A leucine on one of the target's helices lies in a small greasy patch, with arginines and a glutamate nearby. The target is an isochorismatase family cysteine hydrolase from Dyella, possibly one domain of it, and the binder is an 83-residue helical minibinder. Every structure and outcome here is computed, not measured.

Target sequence: MVQPHRQALLIVDVFNDFRFEGGVELAERFRRAIPSIALLREHCRGWGVPVIYVNDNFDCWHEDLTGVIAYTREVGHPVSREAADALMPSHQDVRLLKSRHSAFYRTQLPALLEHLLTEELILAGIAGDACVLSTAMDAHVHGYKVVVARDAIASQTDARNRRALEHLGEALGVATPSVGELVNRGPREGRR

Starting binder: SERLRREIRRVAQRLLRAIEAAQESEEPVEDLMAAVMAFIELLRAYRSGASEEEVDEALAKVRRLAESPEFADLFRDVRDLRR

Computed backbone of the complex, before any changes:
Amino acid sequence: MVQPHRQALLIVDVFNDFRFEGGVELAERFRRAIPSIALLREHCRGWGVPVIYVNDNFDCWHEDLTGVIAYTREVGHPVSREAADALMPSHQDVRLLKSRHSAFYRTQLPALLEHLLTEELILAGIAGDACVLSTAMDAHVHGYKVVVARDAIASQTDARNRRALEHLGEALGVATPSVGELVNRGPREGRR
Amino acid sequence: SERLRREIRRVAQRLLRAIEAAQESEEPVEDLMAAVMAFIELLRAYRSGASEEEVDEALAKVRRLAESPEFADLFRDVRDLRR
Repeated sequence: MVQPHRQALLIVDVFNDFRFEGGVELAERFRRAIPSIALLREHCRGWGVPVIYVNDNFDCWHEDLTGVIAYTREVGHPVSREAADALMPSHQDVRLLKSRHSAFYRTQLPALLEHLLTEELILAGIAGDACVLSTAMDAHVHGYKVVVARDAIASQTDARNRRALEHLGEALGVATPSVGELVNRGPREGRR
Repeated sequence: SERLRREIRRVAQRLLRAIEAAQESEEPVEDLMAAVMAFIELLRAYRSGASEEEVDEALAKVRRLAESPEFADLFRDVRDLRR
């Protein structure tokens, strides 16, 4: 029996300052993914699938996610503001901070997913070949079924993004549907 | 209502196709973003139990954005390739 509440949407590092080597290139690619991420999030909300943000703290150890978002709006690329406007968490969303690539590494995410009885993770965010990839690998090791929405991630270049998606599919057996494919399929549509 | 549910589904499908086309054509995503954000507001209104009138107004807004000349150019390229 599959229930919509056994899935969770994980949105990784969408509030970003882009102040690192390759950051501008990543911001440009990420801008194209923002509509997909926003639409995926809204459909997940409608399905009753929990939405979980896990975001790098950008060395703002004294802040919560709201403070990190404010930091990225102030010092980041213009796309940082666009992401804040389009992807701001609602009061019902879970908001976690991380300090390394993987959303699992020394965060509350494992405990939260156990509490939610999560079986499948849908991943979106940036970078596809860095934090998203690392998080997908850890999720797989922890025994979760992993789905990466291929048009809801971005990497520094399109070639890097394609390689990350290929690796996820070939090495980990991770499904990489488009947001359109996910929306059309629905939250398991009661086939069982 | 069932009518509103069907219309919302149709608009969602149109937007999803536009997203795929935009990624293939390298078109600017600005008009697409506006349409997607309007659709999100429509979904929120519908799910929160807003009046049929309010939902119809939100739906009309999404349709106007999806039928703008800039947005229509995106769909035209996709249709031409499939013919």

That leucine is the target's Leu39, initially touched by the binder's Leu16, Ile19, Val36 and Phe39. Each step alters the template, meaning the best design so far.

## Positions 30 and 47

On binder helix 2, Glu30 grazes the target's Arg31, while Arg47 hydrogen-bonds to the target's Glu42 backbone and rests on its Gly46. Do arginine in place of Glu30 and glutamate in place of Arg47 reduce predicted affinity? Yes, they reduce it, and no reliable pose emerges. Each reversal may bring like charges together.

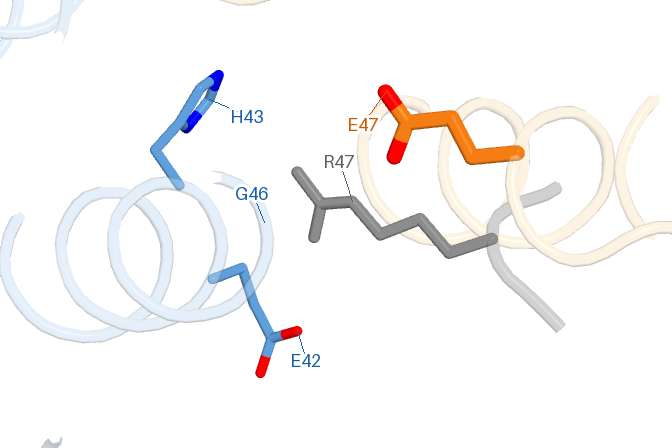
Glutamate replacing Arg47, overlaid on the template's pose near the target's Glu42, His43 and Gly46, with old side chain gray, new orange and target residues blue. Each close-up shows one of several predicted models, with close polar atoms joined by dashes; the text goes by what most predictions agree on, which may be fewer bonds.

## Positions 20 and 33

The binder's Glu20 brushes the target's Ser178, and Met33 packs against the target's Ile34 and Pro35. With tyrosine in place of Glu20 and phenylalanine in place of Met33, does predicted binding improve or regress? It regresses sharply. The pose is uncertain; perhaps one or both rigid rings lack room.

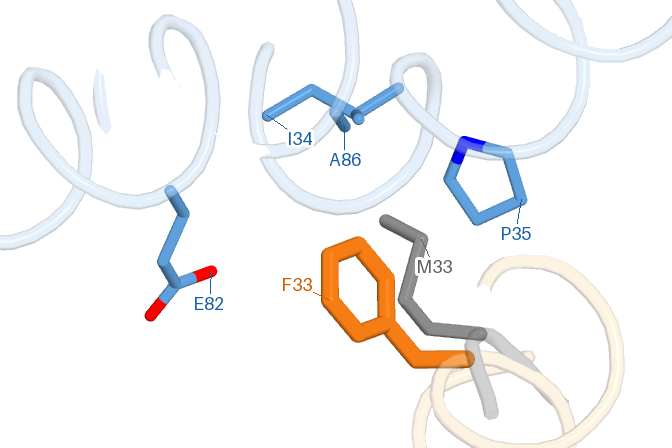
Phenylalanine replacing Met33, near the target's Ile34, Pro35 and Ala86.

## Position 12

Ala12, on binder helix 1, hardly reaches the target's His43. Does glutamate in place of Ala12 improve modelled recognition? Yes, greatly, and this becomes the template. Glu12 hydrogen-bonds to His43. Its length and carboxylate probably supply a partner that a methyl group cannot, outweighing some packing lost by the binder's Leu16 and Val36.

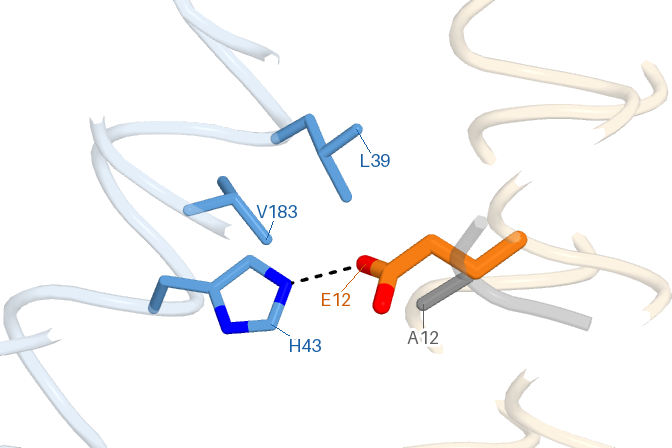
Glutamate replacing Ala12, near the target's Leu39, His43 and Val183.

## Positions 36 and 40

The binder's Val36 sits on the target's Pro35, and Ile40 on the target's Ala38 and Glu42. Do leucine in place of Val36 and methionine in place of Ile40 lower expected affinity? Yes, substantially. Both keep those partners and Leu36 adds the target's Leu39, but the binder's Met37 loses the target's Ala86. Longer side chains may displace helix 2.

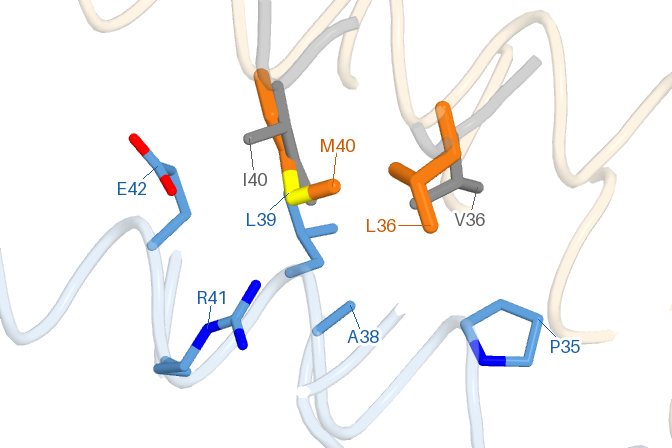
Leucine replacing Val36 and methionine replacing Ile40, near the target's Pro35, Ala38, Leu39 and Glu42.

## Positions 23 and 44

The binder's Gln23 hydrogen-bonds to the target's Arg32 backbone and packs on its Asp151. Binder Arg44 forms a salt bridge with the target's Glu42, despite the target's nearby Arg41 and Arg45. Are histidine in place of Gln23 and alanine in place of Arg44 a predicted gain or loss? A large loss. His23 keeps only the packing and Ala44 scarcely meets Glu42, so either missing polar link could be responsible.

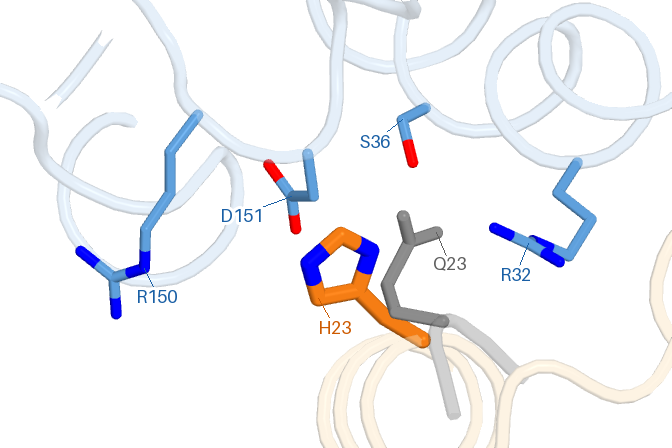
Histidine replacing Gln23, near the target's Arg32, Arg150 and Asp151.

## Positions 16 and 39

The binder's Leu16 and Phe39 both press on the target's Leu39, and Leu16 also meets the target's Gly180. Do glutamate in place of Leu16 and alanine in place of Phe39 improve computed recognition? No, it worsens greatly, with no dependable pose. Burying a charge while removing a ring would plausibly disrupt this greasy patch.

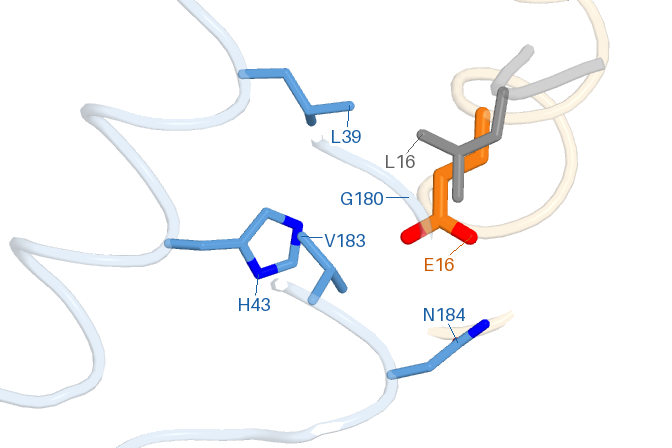
Glutamate replacing Leu16, near the target's Leu39, Gly180 and Val183.

## Position 19

The binder's Ile19 now only skims the target's Ser36, Leu39 and Asp151. Does threonine in place of Ile19 reduce predicted affinity? No, it stays about level, and we keep the template. Thr19 packs on the target's Pro35 and Ser36, while the binder's Leu16 trades the target's Leu39 for Val179. Gains and losses may cancel.

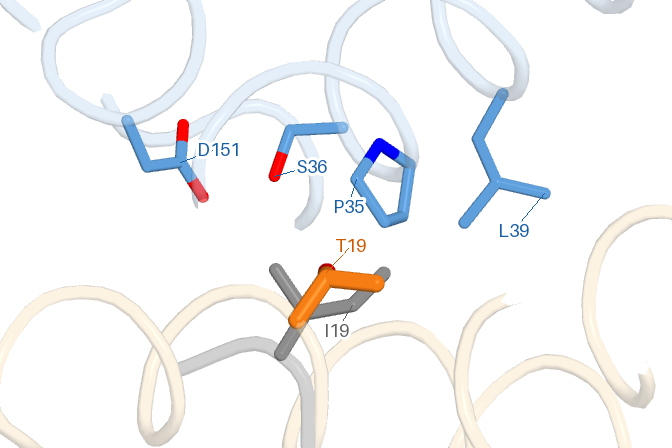
Threonine replacing Ile19, near the target's Pro35, Ser36 and Leu39.

## Positions 77 and 80

Asp77 and Asp80, on binder helix 4, make no lasting target contact. Do alanine in place of Asp77 and glutamate in place of Asp80 advance or set back modelled binding? They advance it, and both enter the template. Neither engages the target, yet the binder's Leu16 gains the target's Val179, Ile19 its Ser36, and Glu20 a salt bridge to its Arg150. Both replacements suit helices better than aspartate, so they may steady the fold.

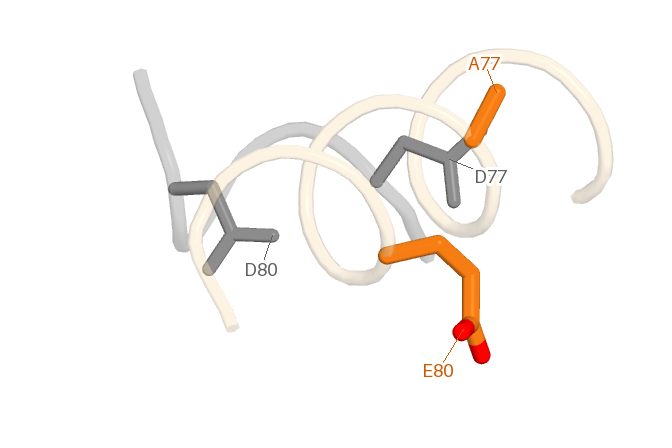
Alanine replacing Asp77 and glutamate replacing Asp80, with the old binder overlaid on the new pose and no target residue nearby.

## Position 22

The backbone of the binder's Ala22 hydrogen-bonds to the target's Arg32. Does phenylalanine in place of Ala22 improve expected recognition? No, it worsens. Phe22 packs on Arg32 instead, and the three contacts just gained disappear. Extra bulk may shift helix 1.

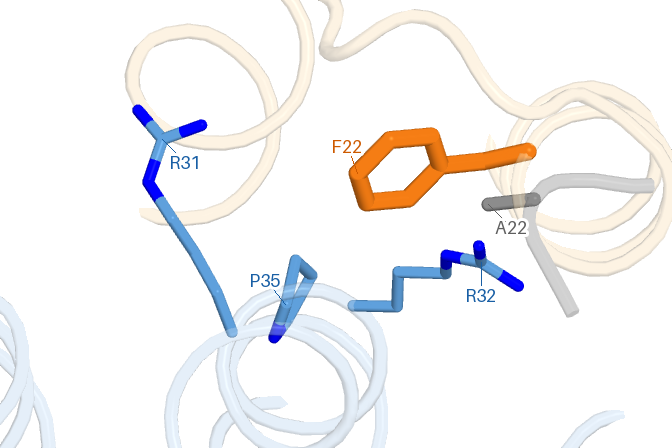
Phenylalanine replacing Ala22, near the target's Arg31, Arg32 and Pro35.

## Position 13

The binder's Gln13 hydrogen-bonds to the target's Asn184. Does valine in place of Gln13 weaken predicted binding? No, it changes little, and the template stands. Val13 makes no steady contact, suggesting that the bond adds little, perhaps because water serves equally well.

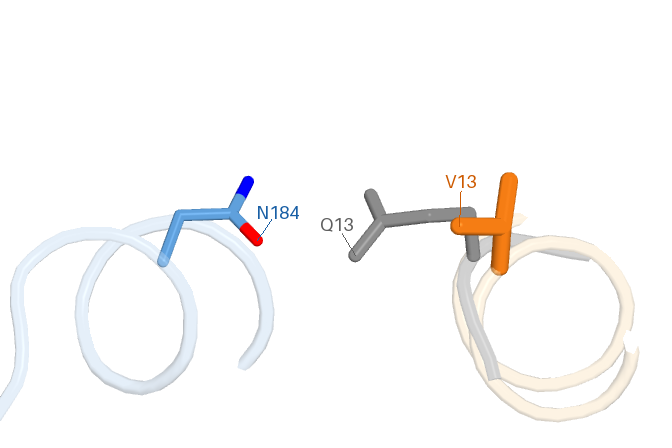
Valine replacing Gln13, near the target's Asn184.

## Position 82

Arg82, on binder helix 4, has no regular target partner. Is histidine in place of Arg82 an improvement or a regression in computed binding? Neither; it performs on par and is not kept. His82 also finds no partner, presumably lying too far away.

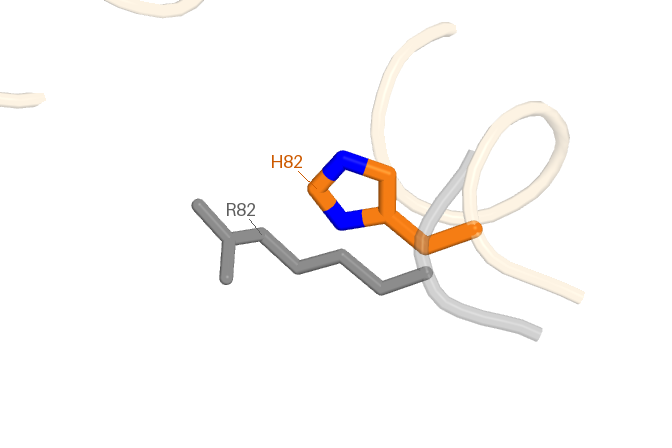
Histidine replacing Arg82, with no target residue nearby.

## Positions 26 and 37

Glu26, in a binder loop, forms a salt bridge with the target's Arg29, close to the target's like-charged Asp158. Binder Met37 packs on the target's Ala86. Do glutamine in place of Glu26 and isoleucine in place of Met37 improve predicted recognition? No, it declines. Gln26 merely grazes the target's Arg32, and Ile37 loses contact. Lost charge, lost reach or both may be the cause.

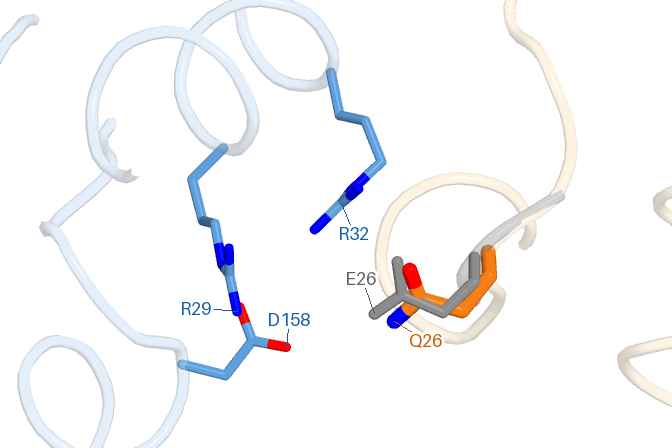
Glutamine replacing Glu26, near the target's Arg29, Arg32 and Asp158.

## Position 73

Asp73, also on binder helix 4, holds no steady target contact. Does serine in place of Asp73 reduce modelled affinity? No, it is essentially unchanged, and so is the template. Ser73 gains no partner. The binder's Glu20 loses its bridge to the target's Arg150, apparently at little cost.

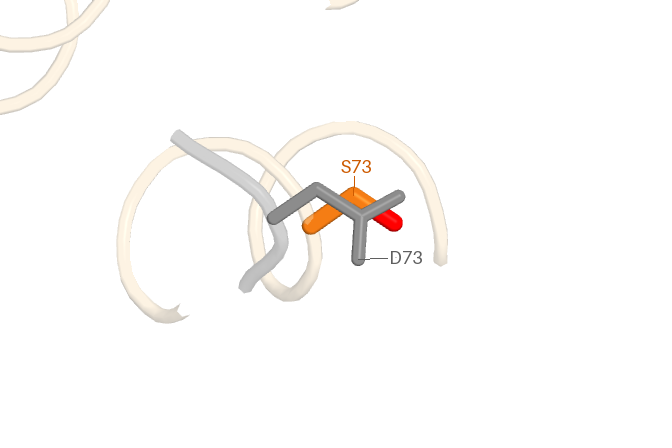
Serine replacing Asp73, with no target residue nearby.

## Positions 22 and 44

Recall that the binder's Ala22 bonds through its backbone to the target's Arg32, and Arg44 pairs with the target's Glu42. Are glutamate in place of Ala22 and histidine in place of Arg44 a predicted improvement or regression? A regression. Glu22, like phenylalanine, swaps the backbone bond for packing on Arg32, while His44 offers Glu42 only a hydrogen bond. Crowding or weaker charge pairing could explain it.

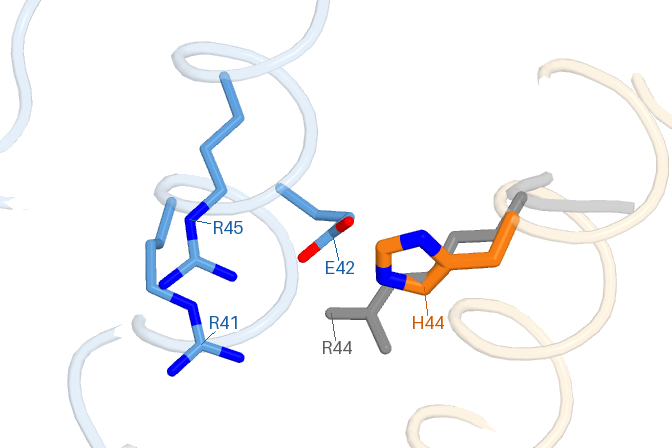
Histidine replacing Arg44, near the target's Arg41, Glu42 and Arg45.

## Position 19 revisited

In the present template, the binder's Ile19 packs on the target's Ser36. Does threonine in place of Ile19 improve computed recognition here? No, it worsens. Thr19 again meets the target's Pro35 and Ser36, and the binder's Leu16 again leaves the target's Leu39. This time the binder's Ala22 and Glu26 also lose their polar links, which may tip the balance. A substitution's effect can depend on its template.

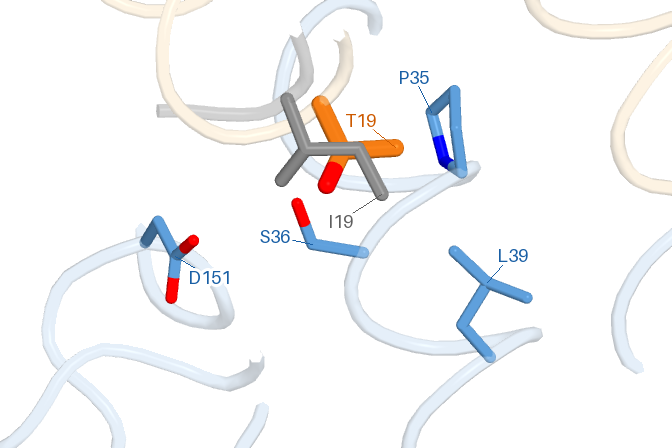
Threonine replacing Ile19, near the target's Pro35, Ser36 and Asp151.

## Position 20

The binder's Glu20 pairs with the target's Arg150. Does aspartate in place of Glu20 lower expected affinity? No, it holds about steady, and the template stays. The shorter Asp20 makes no lasting contact, again suggesting a dispensable bridge.

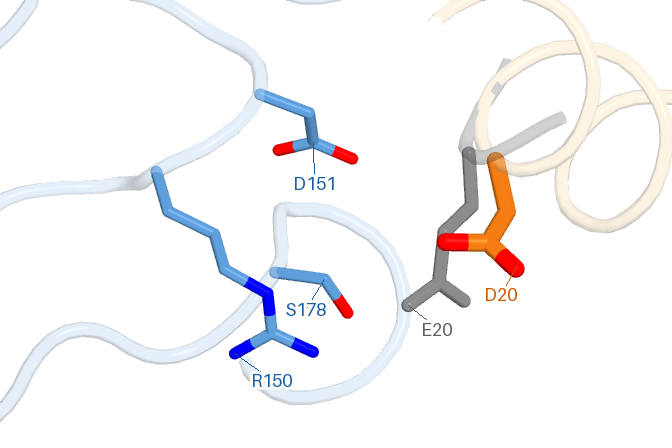
Aspartate replacing Glu20, near the target's Arg150, Asp151 and Ser178.

## Positions 30 and 44

The binder's Glu30 now forms a salt bridge with the target's Arg31, as Arg44 does with the target's Glu42. Do tyrosine in place of Glu30 and methionine in place of Arg44 help or hurt predicted binding? They hurt it. Both barely reach those partners, suggesting that bulk cannot replace charge at one or both positions.

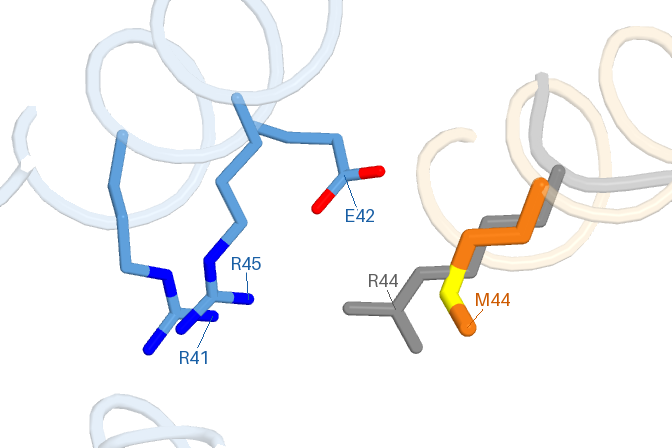
Methionine replacing Arg44, near the target's Arg41, Glu42 and Arg45.

## Positions 26 and 30

The binder's Glu26 and Glu30 pair with the target's Arg29 and Arg31, respectively. Do aspartate in place of Glu26 and methionine in place of Glu30 improve modelled recognition? No, it deteriorates. Neither holds a contact, and the binder's Ala22 and Glu27 lose their backbone bonds to the target's Arg32. Aspartate may be too short, and methionine lacks the charge.

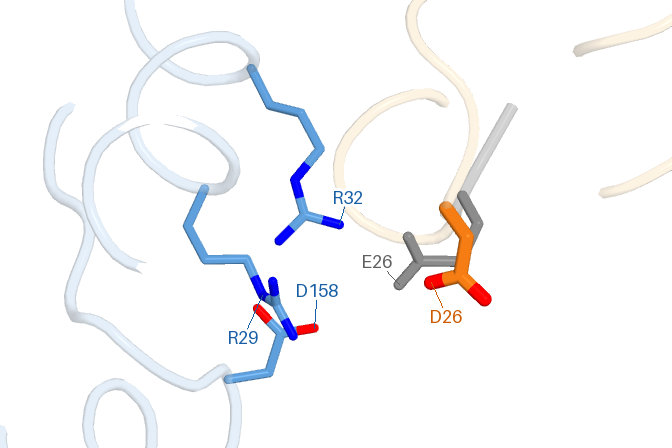
Aspartate replacing Glu26, near the target's Arg29, Arg32 and Asp158.

## What the target wants

The best design carries Glu12, Ala77 and Glu80, and is predicted, in a confident pose, to bind far better than the start.

Final binder: SERLRREIRRVEQRLLRAIEAAQESEEPVEDLMAAVMAFIELLRAYRSGASEEEVDEALAKVRRLAESPEFADLFRAVRELRR

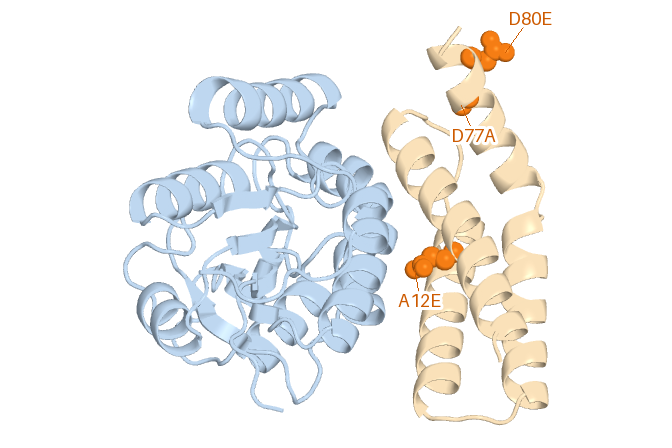
The final complex, target pale blue and binder pale orange, with side chains that differ from the start as orange spheres.

So what do the predictions favor? Most clearly, glutamate at binder position 12, reaching the target's His43. They favor a nonpolar center: the binder's Leu16 and Phe39 on the target's Leu39, and the binder's Ile19, Met33, Val36, Met37 and Ile40 along the target's Ile34 to Glu42 and its Ala86. Around it, they favor binder glutamates at 26 and 30 facing the target's Arg29 and Arg31, binder arginines at 44 and 47 facing the target's Glu42, a small residue at binder position 22 and glutamine at 23. Most of these were changed only in pairs, so their individual worth is uncertain.

Binder positions 13, 20, 73 and 82 tolerate some change, while 77 and 80 together seem to help indirectly. The predictions discourage charge in the greasy center, larger side chains where the fit is already close, and reversing or removing the charges that face the target's Arg29, Arg31 and Glu42.